Shaping an antibody against chorismate mutase

The target is chorismate mutase from Candidatus Marinimicrobia: MDRIKEIRKAIDSIDTDLLKLLNDRAQLAIELGEIKNELGLAIYDPTREREIIKMMLSKNDGPLDNQAVVGLFQRIIDESRRVEKFSVSSDKNITAKNKQRESK

The starting design is an antibody Fv: VH: EVKLVESGGGLVQPGGSLKLSCATSGFDFGFHTMYWVRQNSEKRLEWVAFIMASGRVKFYADIVKGRFTISRDNAKNTLYLQMSRLKSEDTAMYYCTRFQLRLNPSLGVITYLPDWGQGTLVTVSA VL: DIQMTQTTSSLSASLGDRVTISCRASQDIKKDLNWYQQKPDGTVKLLIFYSNNLKSGVPSRFSGSGSGTDYSLTISNLEQEDIATYFCQQARSFSTTFGGGTKLEIL

A model of the two together, with the target as the first chain:
């Protein structure tokens, strides 16, 4: 029982650090989305997403297998894309879209 | 109550070094991006550096890049700024500030600096 | 970098007056603009975020407006505690920049 409590405490610490890293990554994704919006670039970049997955697989030494690593990083990338879209779907961008729709 | 208390300022000769500290309490420090912002003798405010929650992501204003290092100790709730090769134009009041980011479905990304310390004065003079 | 300009560096007014402080950005910042008050003792407080949203606890006599490149802070019914320097800040970029400040004095 005491060993289980020790392991769970260590996992809680790791999970806290994972959350911080994921939110730091999301904050960078938001900045990237702002830059893409200014330059007129698309949010979805499948070439870059494949590069990220390939890089993670090249570094994977287990115990997670490659299938698990792909699934986890694809989910992280999907959620980053969702967060990145906030840079485009702001009030100022929504208003411009509505005016274009009304003129049609 | 949110508190941010800077320390470590002082008088230093050009080319010298100082390390600033910012002790924090009243918020979950380890989950917030933090900024150093300075105010010069002409009262102009300018960002110097910021560091994200993990401590691994750091950005610097061009004028200080390569000379200053921002860091944090999340176990001690403390932000740092190591300043090296100081110049007279680095003379300023240095503020520690908390960064806040909100995602609003209607407004998009909203950011601001809701909490500021009292500042610590750095004077670089021959 | 996005340049922020507060053309008026100093402004004098009487108690009870209505004052307006202007801020101009070098490019469209899409309402990503905040206002800060710095008291004479150096204390800095956030007043307004996203052009016109009052921070909790800020008196309703403060208001913000503007879009695109042109923004303003209005103080109605000026009080003695409003003696301060007011700064705008663009928050369009994490490499944020501030206006030069407008010092408000009581005649």
């Amino acid at each position: 029982m005491d060993r289980i409590k020790e392991i769970r405490k260590a996992i809680d610490s790791i999970d806290t650090d994972l959350l911080k890293l994921l939110n730091d990554r999301a904050q960078l994704a938001i900045e990237l989305g702002e830059i893409k919006n200014e330059l007129g670039l698309a949010i979805y970049d499948p070439t870059r997403e494949r590069e990220i997955i390939k890089m993670m697989l090249s570094k994977n030494d287990g115990p997670l297998d490659n299938q698990a690593v792909v699934g986890l990083f694809q989910r992280i990338i999907d959620e980053s894309r969702r967060v990145e879209k906030f840079s485009v779907s702001s009030d100022k961008n929504i208003t411009a879209k509505n005016k274009q729709r009304e003129s049609k | 109550e949110v508190k941010l208390v800077e320390s470590g300022g002082g008088l230093v000769q050009p080319g010298g070094s100082l390390k600033l500290s910012c002790a924090t309490s009243g918020f979950d420090f380890g989950f917030h991006t933090m900024y150093w912002v300075r105010q010069n003798s002409e009262k102009r405010l300018e960002w110097v550096a910021f560091i994200m929650a993990s401590g691994r992501v750091k950005f610097y204003a061009d004028i200080v890049k390569g000379r200053f290092t921002i860091s944090r100790d999340n176990a001690k709730n403390t932000l740092y700024l190591q300043m090296s090769r100081l110049k007279s134009e680095d003379t300023a009041m240095y503020y520690c500030t908390r960064f806040q980011l909100r995602l609003n479905p209607s407004l998009g990304v909203i950011t601001y600096l809701p909490d500021w310390g009292q500042g610590t004065l750095v004077t670089v003079s021959a | 970098d996005i340049q922020m300009t507060q053309t008026t560096s100093s402004l004098s007014a009487s108690l009870g007056d209505r004052v307006t402080i202007s801020c101009r950005a070098s490019q469209d910042i899409k309402k990503d603009l905040n206002w800060y008050q710095q008291k004479p003792d150096g204390t800095v407080k956030l007043l307004i975020f996203y052009s016109n949203n009052l921070k909790s606890g800020v008196p309703s006599r403060f208001s913000g407006s503007g879009s695109g490149t042109d923004y303003s802070l209005t103080i109605s019914n000026l009080e003695q505690e409003d003696i301060a320097t007011y700064f705008c800040q663009q928050a369009r970029s994490f490499s944020t920049t501030f206006g030069g400040g407008t010092k408000l004095e009581i005649l």

The site is helical, mixing hydrophobic residues (Leu21, Leu28, Ile30, Phe86) with polar and acidic ones (Asp24, Gln27, Glu31, Glu38). Antibody positions are labelled heavy or light and numbered sequentially along each chain; unlabelled residues are the target's. All structures and binding effects here come from computation, with nothing measured. Each step is compared with the reference, the best design so far.

Step 1 is heavy A53L + light F94I. The alanine's backbone hydrogen-bonds to Asp24, and the phenylalanine lies against Gln27 and Glu31. Predicted binding is about the same, so the reference stays. The leucine reaches Lys20, but the isoleucine keeps only Glu31 and the light chain loses Lys92, perhaps an even trade.

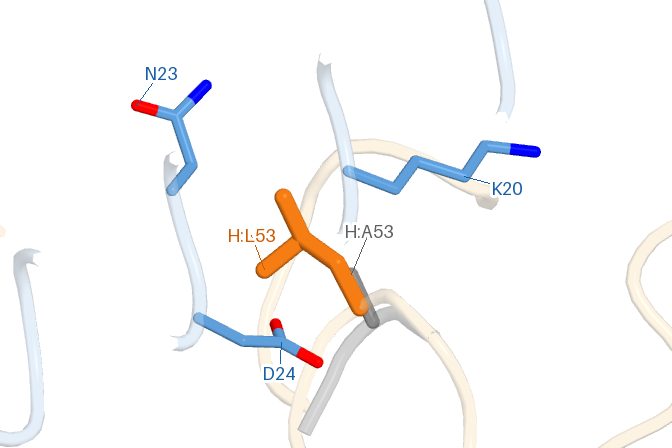
Heavy A53L near Lys20, Asn23 and Asp24, with the old side chain gray, the new one orange and target residues blue. Dashes in these pictures mark polar contacts in a single prediction; a bond that most other predictions lack is treated as absent in the text.

Step 2 tries heavy F99Y + light S93L, where the phenylalanine grazes Gln27 and the serine has no lasting contact. The pair is predicted to bind better and becomes the reference. The tyrosine still only grazes Gln27, while the leucine rests against Glu31, which gains a hydrogen bond to the light Phe94 backbone. A snugger fit around Glu31 may explain the gain, though neither mutation is tested alone.

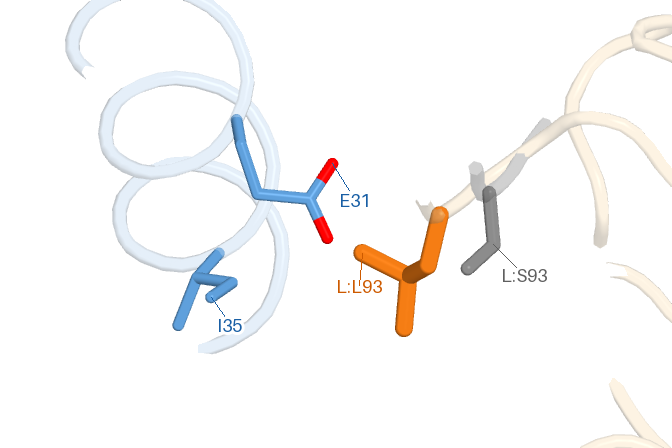
Light S93L near Glu31 and Ile35.

Step 3 combines heavy L101R + L103F + S106D. The first leucine touches Ile30, the second Val83 and Phe86, and the serine skims Ser89, Ser90 and Asn93. This variant is predicted to bind worse and is dropped. The arginine bonds to Gln27 and Glu31 and the aspartate meets Lys97, but the phenylalanine misses Val83 and light Arg92 loses its salt bridge to Glu38. Those losses may outweigh the new contacts.

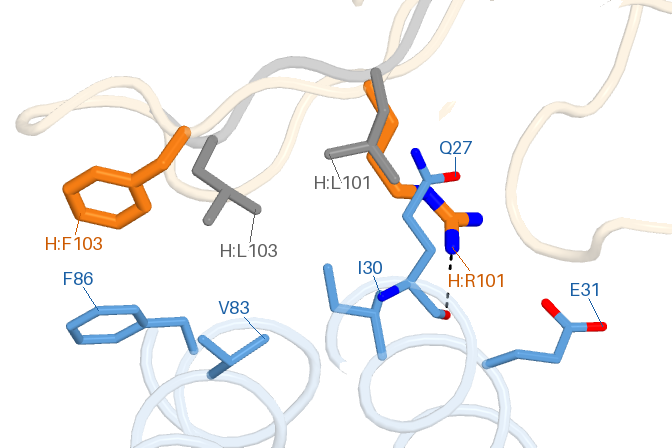
Heavy L101R + L103F near Gln27, Ile30, Glu31, Val83 and Phe86.

In step 4, heavy N104F + V109I replaces an asparagine that brushes Phe86 and a valine touching Ile30 and Phe86. Predicted binding worsens, and both are discarded. The phenylalanine finds no stable partner. The isoleucine gains a backbone bond to Lys92 but leaves Phe86, and heavy Leu101 leaves Ile30, suggesting that extra bulk disturbs this hydrophobic cluster.

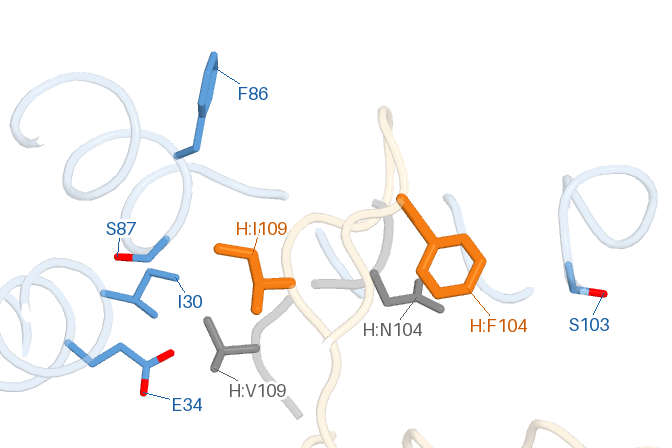
Heavy N104F + V109I near Ile30, Glu34 and Phe86.

Step 5 is heavy S54A + heavy R56S + light R92S. The serine hydrogen-bonds to Asp24 through both backbone and side chain; it and the heavy arginine touch Leu21, while the light arginine pairs with Glu38. The result is predicted to bind worse, leaving the reference in place. The side-chain bond and salt bridge vanish, and contact with Leu21 and Leu28 thins. Losing partners for the target's acids is a plausible cost.

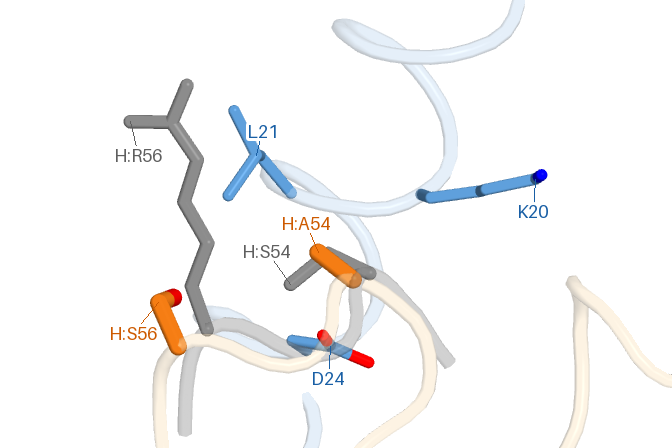
Heavy S54A + R56S near Lys20, Leu21 and Asp24.

Step 6, heavy S54D + L103Y, changes the same serine and the leucine against Val83 and Phe86. It is predicted to bind far worse and is rejected. The complex cannot be modelled reliably, so new contacts are unknown. The aspartate could repel Asp24, and the tyrosine could crowd the hydrophobic patch.

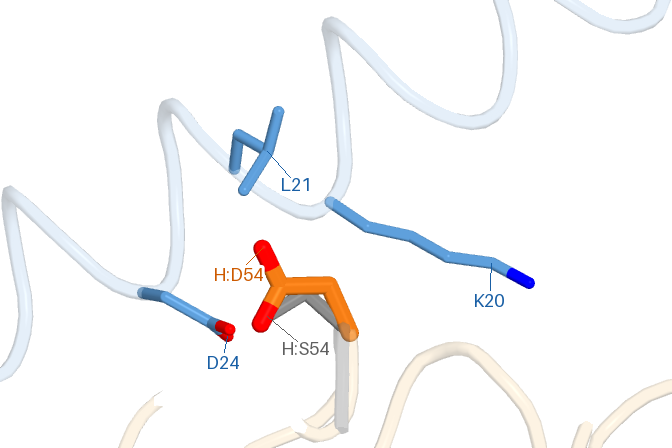
Heavy S54D overlaid on the earlier pose, near Lys20, Leu21 and Asp24.

Step 7 makes heavy Y99E + light Y50N. The heavy tyrosine only skims Gln27, and the light one has no regular partner. Predicted binding is far worse, so neither is kept. Again no trustworthy pose emerges, and the old contacts explain little. The rings may support the binding loops, or another negative charge may suit this acidic site poorly.

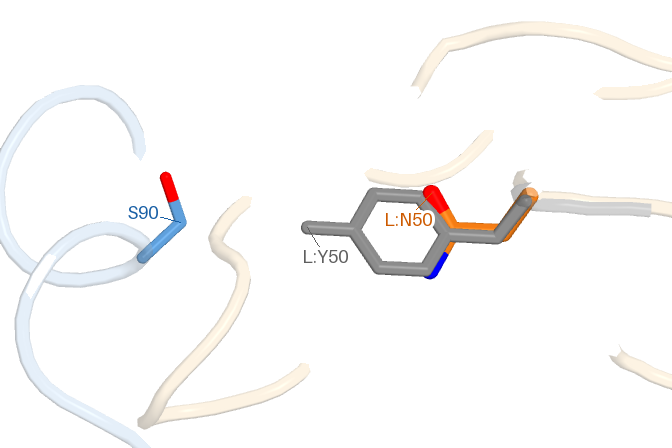
Light Y50N overlaid on the earlier pose, near Ser90.

Step 8 brings heavy G30A + L103V, at a glycine just reaching Lys20 and the leucine on Val83 and Phe86. The pair is predicted to bind worse and is set aside. The alanine adds no contact, the valine retains only Phe86, and the pose shifts. Valine may be too short to span the patch.

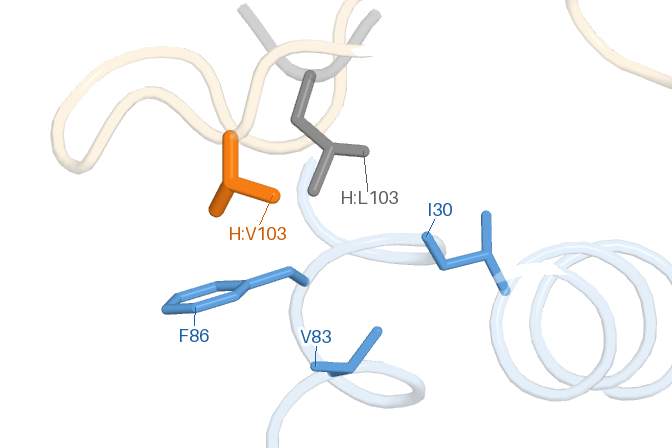
Heavy L103V near Ile30, Val83 and Phe86.

Step 9 is heavy F31Y + A53S. The phenylalanine nestles against Thr16, Leu19 and Lys20; the alanine touches Lys20 and bonds to Asp24 through its backbone. The prediction is for worse binding, so the reference holds. The serine adds a hydrogen bond to Asp24 but leaves Lys20, and the tyrosine loses Thr16 and Leu19. Its hydroxyl may fit poorly on that largely nonpolar surface.

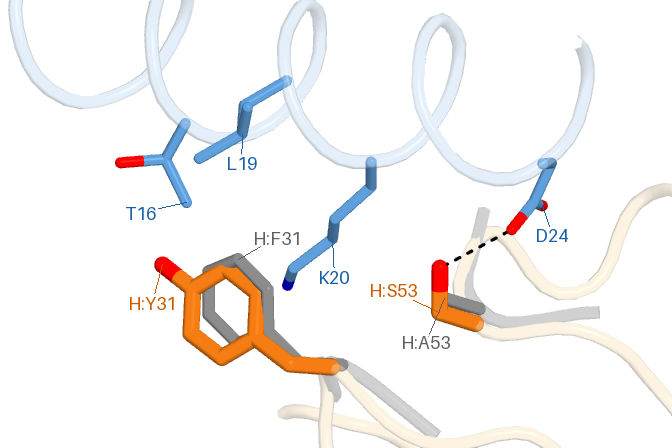
Heavy F31Y + A53S near Thr16, Leu19, Lys20 and Asp24.

Step 10 joins heavy A53R + heavy T111K + light N52F. The alanine touches Lys20 and Asp24, while the other two have no persistent contacts. This design is predicted to bind better and takes over as the reference. The arginine forms a salt bridge with Asp24 and hydrogen-bonds to Gln27 and the Asn23 backbone. The lysine pairs with Glu34, and the phenylalanine meets Asn98. Complementing the acids probably helps, but this step cannot apportion credit.

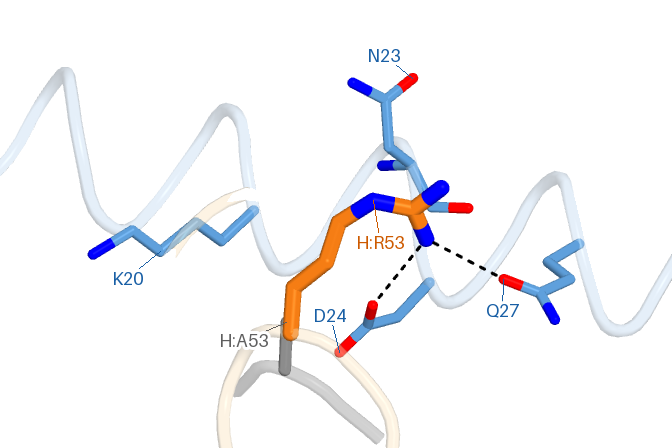
Heavy A53R near Lys20, Asn23, Asp24 and Gln27.

Step 11 tries heavy F31Y + heavy R53S + light F94L. The heavy phenylalanine covers Thr16, Leu19 and Lys20, the arginine has its network around Asp24, and the light phenylalanine touches Glu31. Predicted to bind worse, the variant goes no further. The leucine preserves the Glu31 contacts, but the serine holds only Asp24, light Arg92 loses a salt bridge to Glu34, and the tyrosine again gives up Thr16 and Leu19. The tyrosine is suspect, though it never appears without this serine.

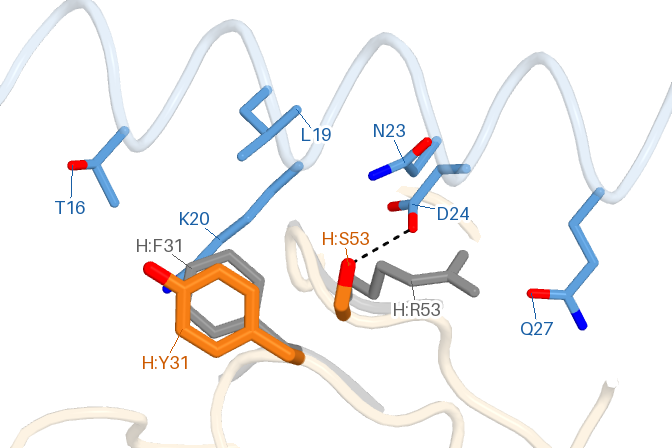
Heavy F31Y + R53S near Thr16, Leu19, Lys20, Asn23, Asp24 and Gln27.

Step 12, light N53K + F94L, alters an asparagine with no settled contact and the phenylalanine beside Glu31. Predicted binding hardly moves, and neither is adopted. The lysine finds no partner, and heavy Phe59 leaves Leu28. The leucine keeps both the packing and the backbone bond to Glu31, so a ring seems unnecessary there.

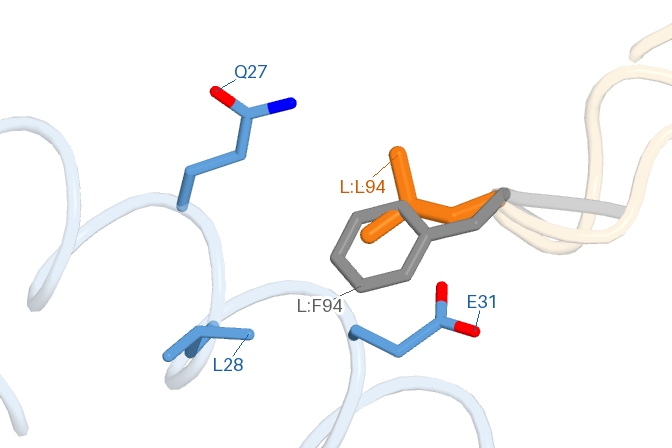
Light F94L near Gln27, Leu28 and Glu31.

Step 13 is heavy L103K + heavy S106G + light F52N. The leucine touches Val83 and Phe86, the serine brushes Ser89, Ser90 and Lys97, and the phenylalanine meets Asn98. The combination is predicted to bind worse and is dropped. The glycine skims Ile94 and Asn98, the asparagine disengages, and light Arg92 loses Glu34. The lysine misses Val83, suggesting that charge is a poor substitute for leucine here.

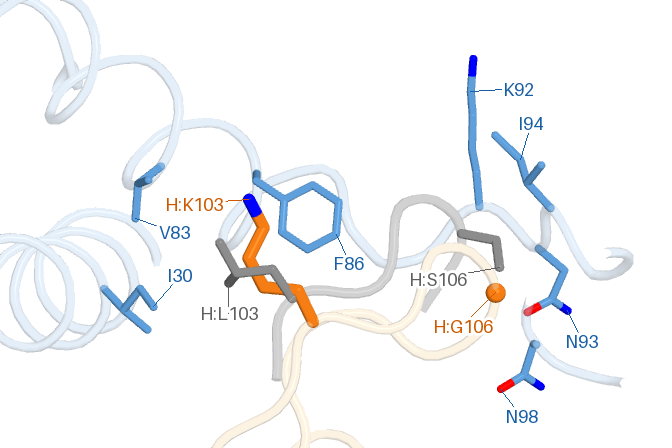
Heavy L103K + S106G near Ile30, Val83, Phe86, Ile94 and Asn98.

In step 14, heavy G30V + Y99W enlarges the glycine near Lys20 and the tyrosine now resting against Gln27. Binding is predicted to be worse, so the reference remains. Both new residues only graze those partners, and light Leu93 loses Glu31. Tryptophan may be too large to sit as tyrosine does.

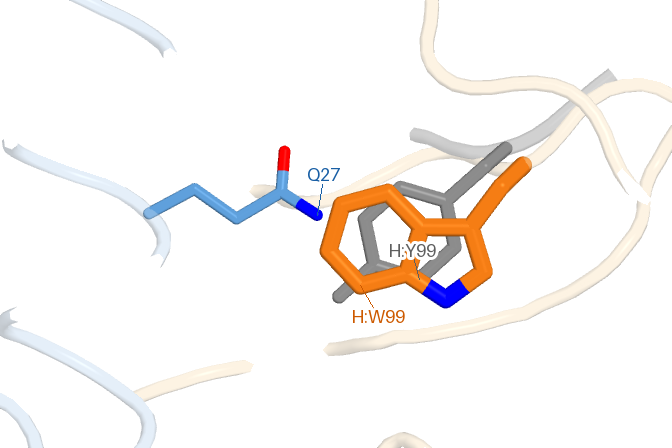
Heavy Y99W near Gln27.

Step 15 combines heavy S54N + light F49L + light L93K. The serine contacts Leu21 and Asp24, the framework phenylalanine has no consistent target contact, and the leucine touches Glu31. This set is predicted to bind worse and is discarded. The new leucine stays unengaged, the lysine trades Glu31 for a salt bridge to Glu38, and heavy Arg53 loses its bond to the Asn23 backbone. Like alanine earlier, asparagine lacks the side-chain bond to Asp24, hinting that serine's short hydroxyl fits best.

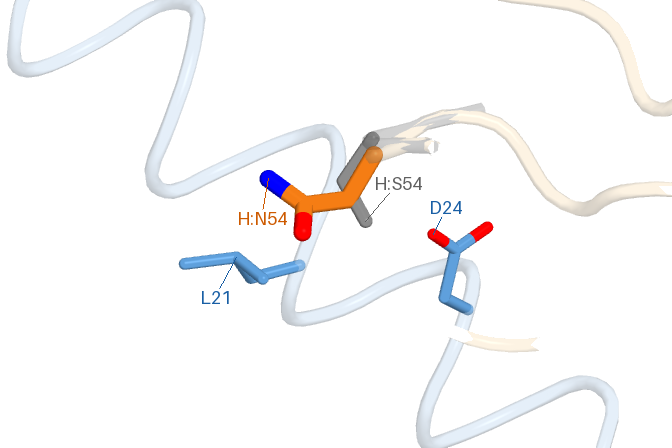
Heavy S54N near Leu21 and Asp24.

Step 16, heavy R53A + light F52N, reverts the arginine around Asp24 and the phenylalanine at Asn98. It is predicted to bind about as well, and the reference keeps both residues. Of their contacts, only the backbone bond to Asp24 survives. Heavy T111K is thus the likeliest source of the gain in step 10, despite the arginine's impressive network.

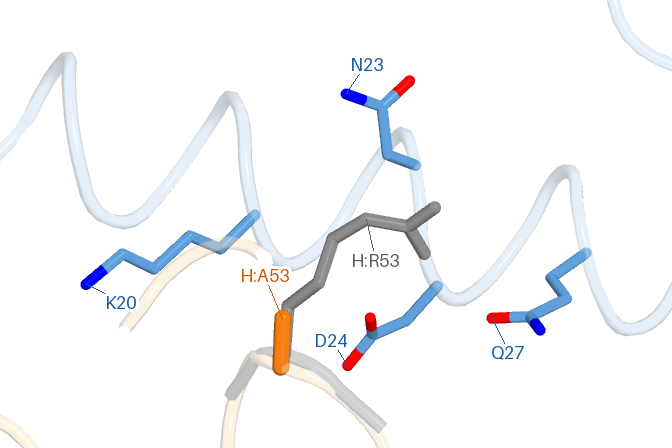
Heavy R53A near Lys20, Asn23, Asp24 and Gln27.

Step 17 is heavy G30L + light D32R + light F52L. The glycine brushes Lys20, the aspartate sits near the like-charged Glu34, and the phenylalanine touches Asn98. Predicted binding is essentially unchanged, so none is carried forward. The heavy leucine meets Lys20 and the arginine pairs with Glu34, while heavy Lys111 switches to Glu31. Lost contacts with Asn98, with Leu21, and between light Leu93 and Glu31 may offset the gains.

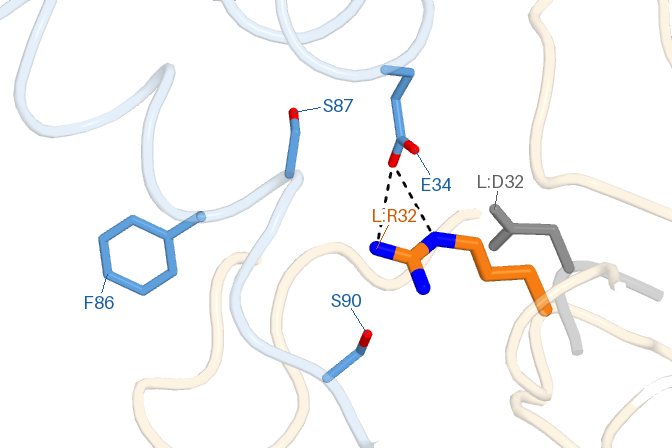
Light D32R near Glu34, Phe86, Ser87 and Ser90.

Step 18 makes light D32R + F94L, changing the aspartate near Glu34 and the phenylalanine on Glu31. The pair is predicted to bind better and becomes the reference. The arginine lies along Glu34, forms a salt bridge with it and hydrogen-bonds to Ser90. The leucine preserves its own Glu31 contacts, although light Leu93 lets go. Turning repulsion into attraction probably helps, but each mutation brought no gain in other company, so the credit belongs to the pair.

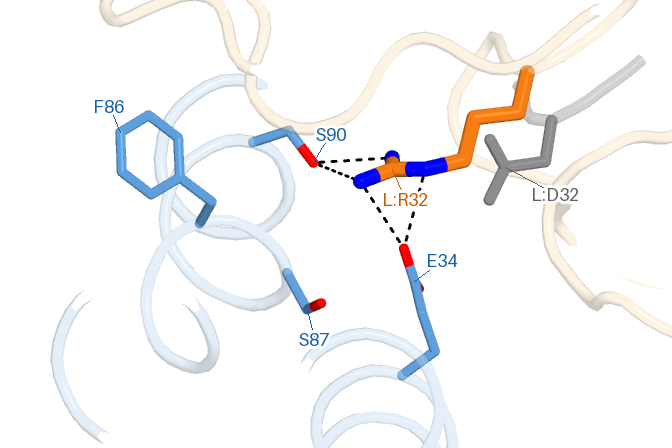
Light D32R near Glu34, Phe86, Ser87 and Ser90.

This is the best design overall, carrying heavy A53R + F99Y + T111K and light D32R + N52F + S93L + F94L. It is predicted to bind far better than the start, with moderate confidence in the modelled interface.

Its sequence is: VH: EVKLVESGGGLVQPGGSLKLSCATSGFDFGFHTMYWVRQNSEKRLEWVAFIMRSGRVKFYADIVKGRFTISRDNAKNTLYLQMSRLKSEDTAMYYCTRYQLRLNPSLGVIKYLPDWGQGTLVTVSA VL: DIQMTQTTSSLSASLGDRVTISCRASQDIKKRLNWYQQKPDGTVKLLIFYSFNLKSGVPSRFSGSGSGTDYSLTISNLEQEDIATYFCQQARLLSTTFGGGTKLEIL

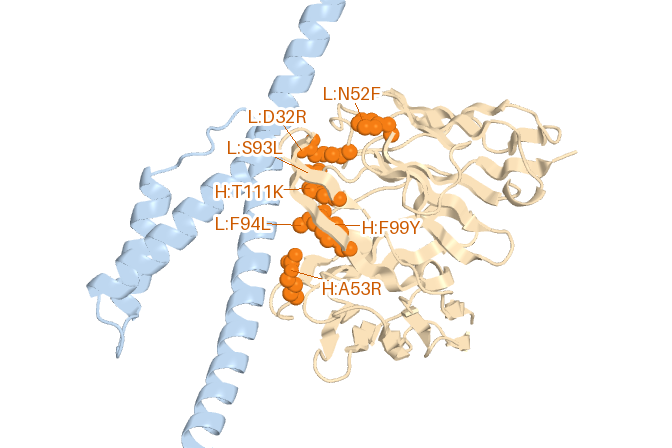
The final complex, with the target pale blue, the antibody pale orange and changed side chains as orange spheres.

Against this target, the predictions favor positive charges that reach the acidic patch: heavy Lys111 ends up paired with Glu31, and light Arg32 and Arg92 with Glu34. Asp24 appears best served by the hydroxyl of heavy Ser54 and the backbone at heavy position 53, where arginine is optional. Heavy Thr33 and Tyr99 meet Gln27.

The predictions also favor well-fitted hydrophobic side chains: heavy Phe31 against Thr16 and Leu19, heavy Met52, Val57 and Phe59 against Leu28, and heavy Leu101, Leu103 and Val109 across the patch formed by Ile30, Val83 and Phe86. Leucine suffices at light position 94. With the caution that mutations always came in groups, the changes to avoid are new acids near Asp24 or Gln27, tyrosine at heavy 31, tryptophan at heavy 99, and any replacement of heavy Ser54 or Leu103, since every variant replacing either is predicted to bind worse.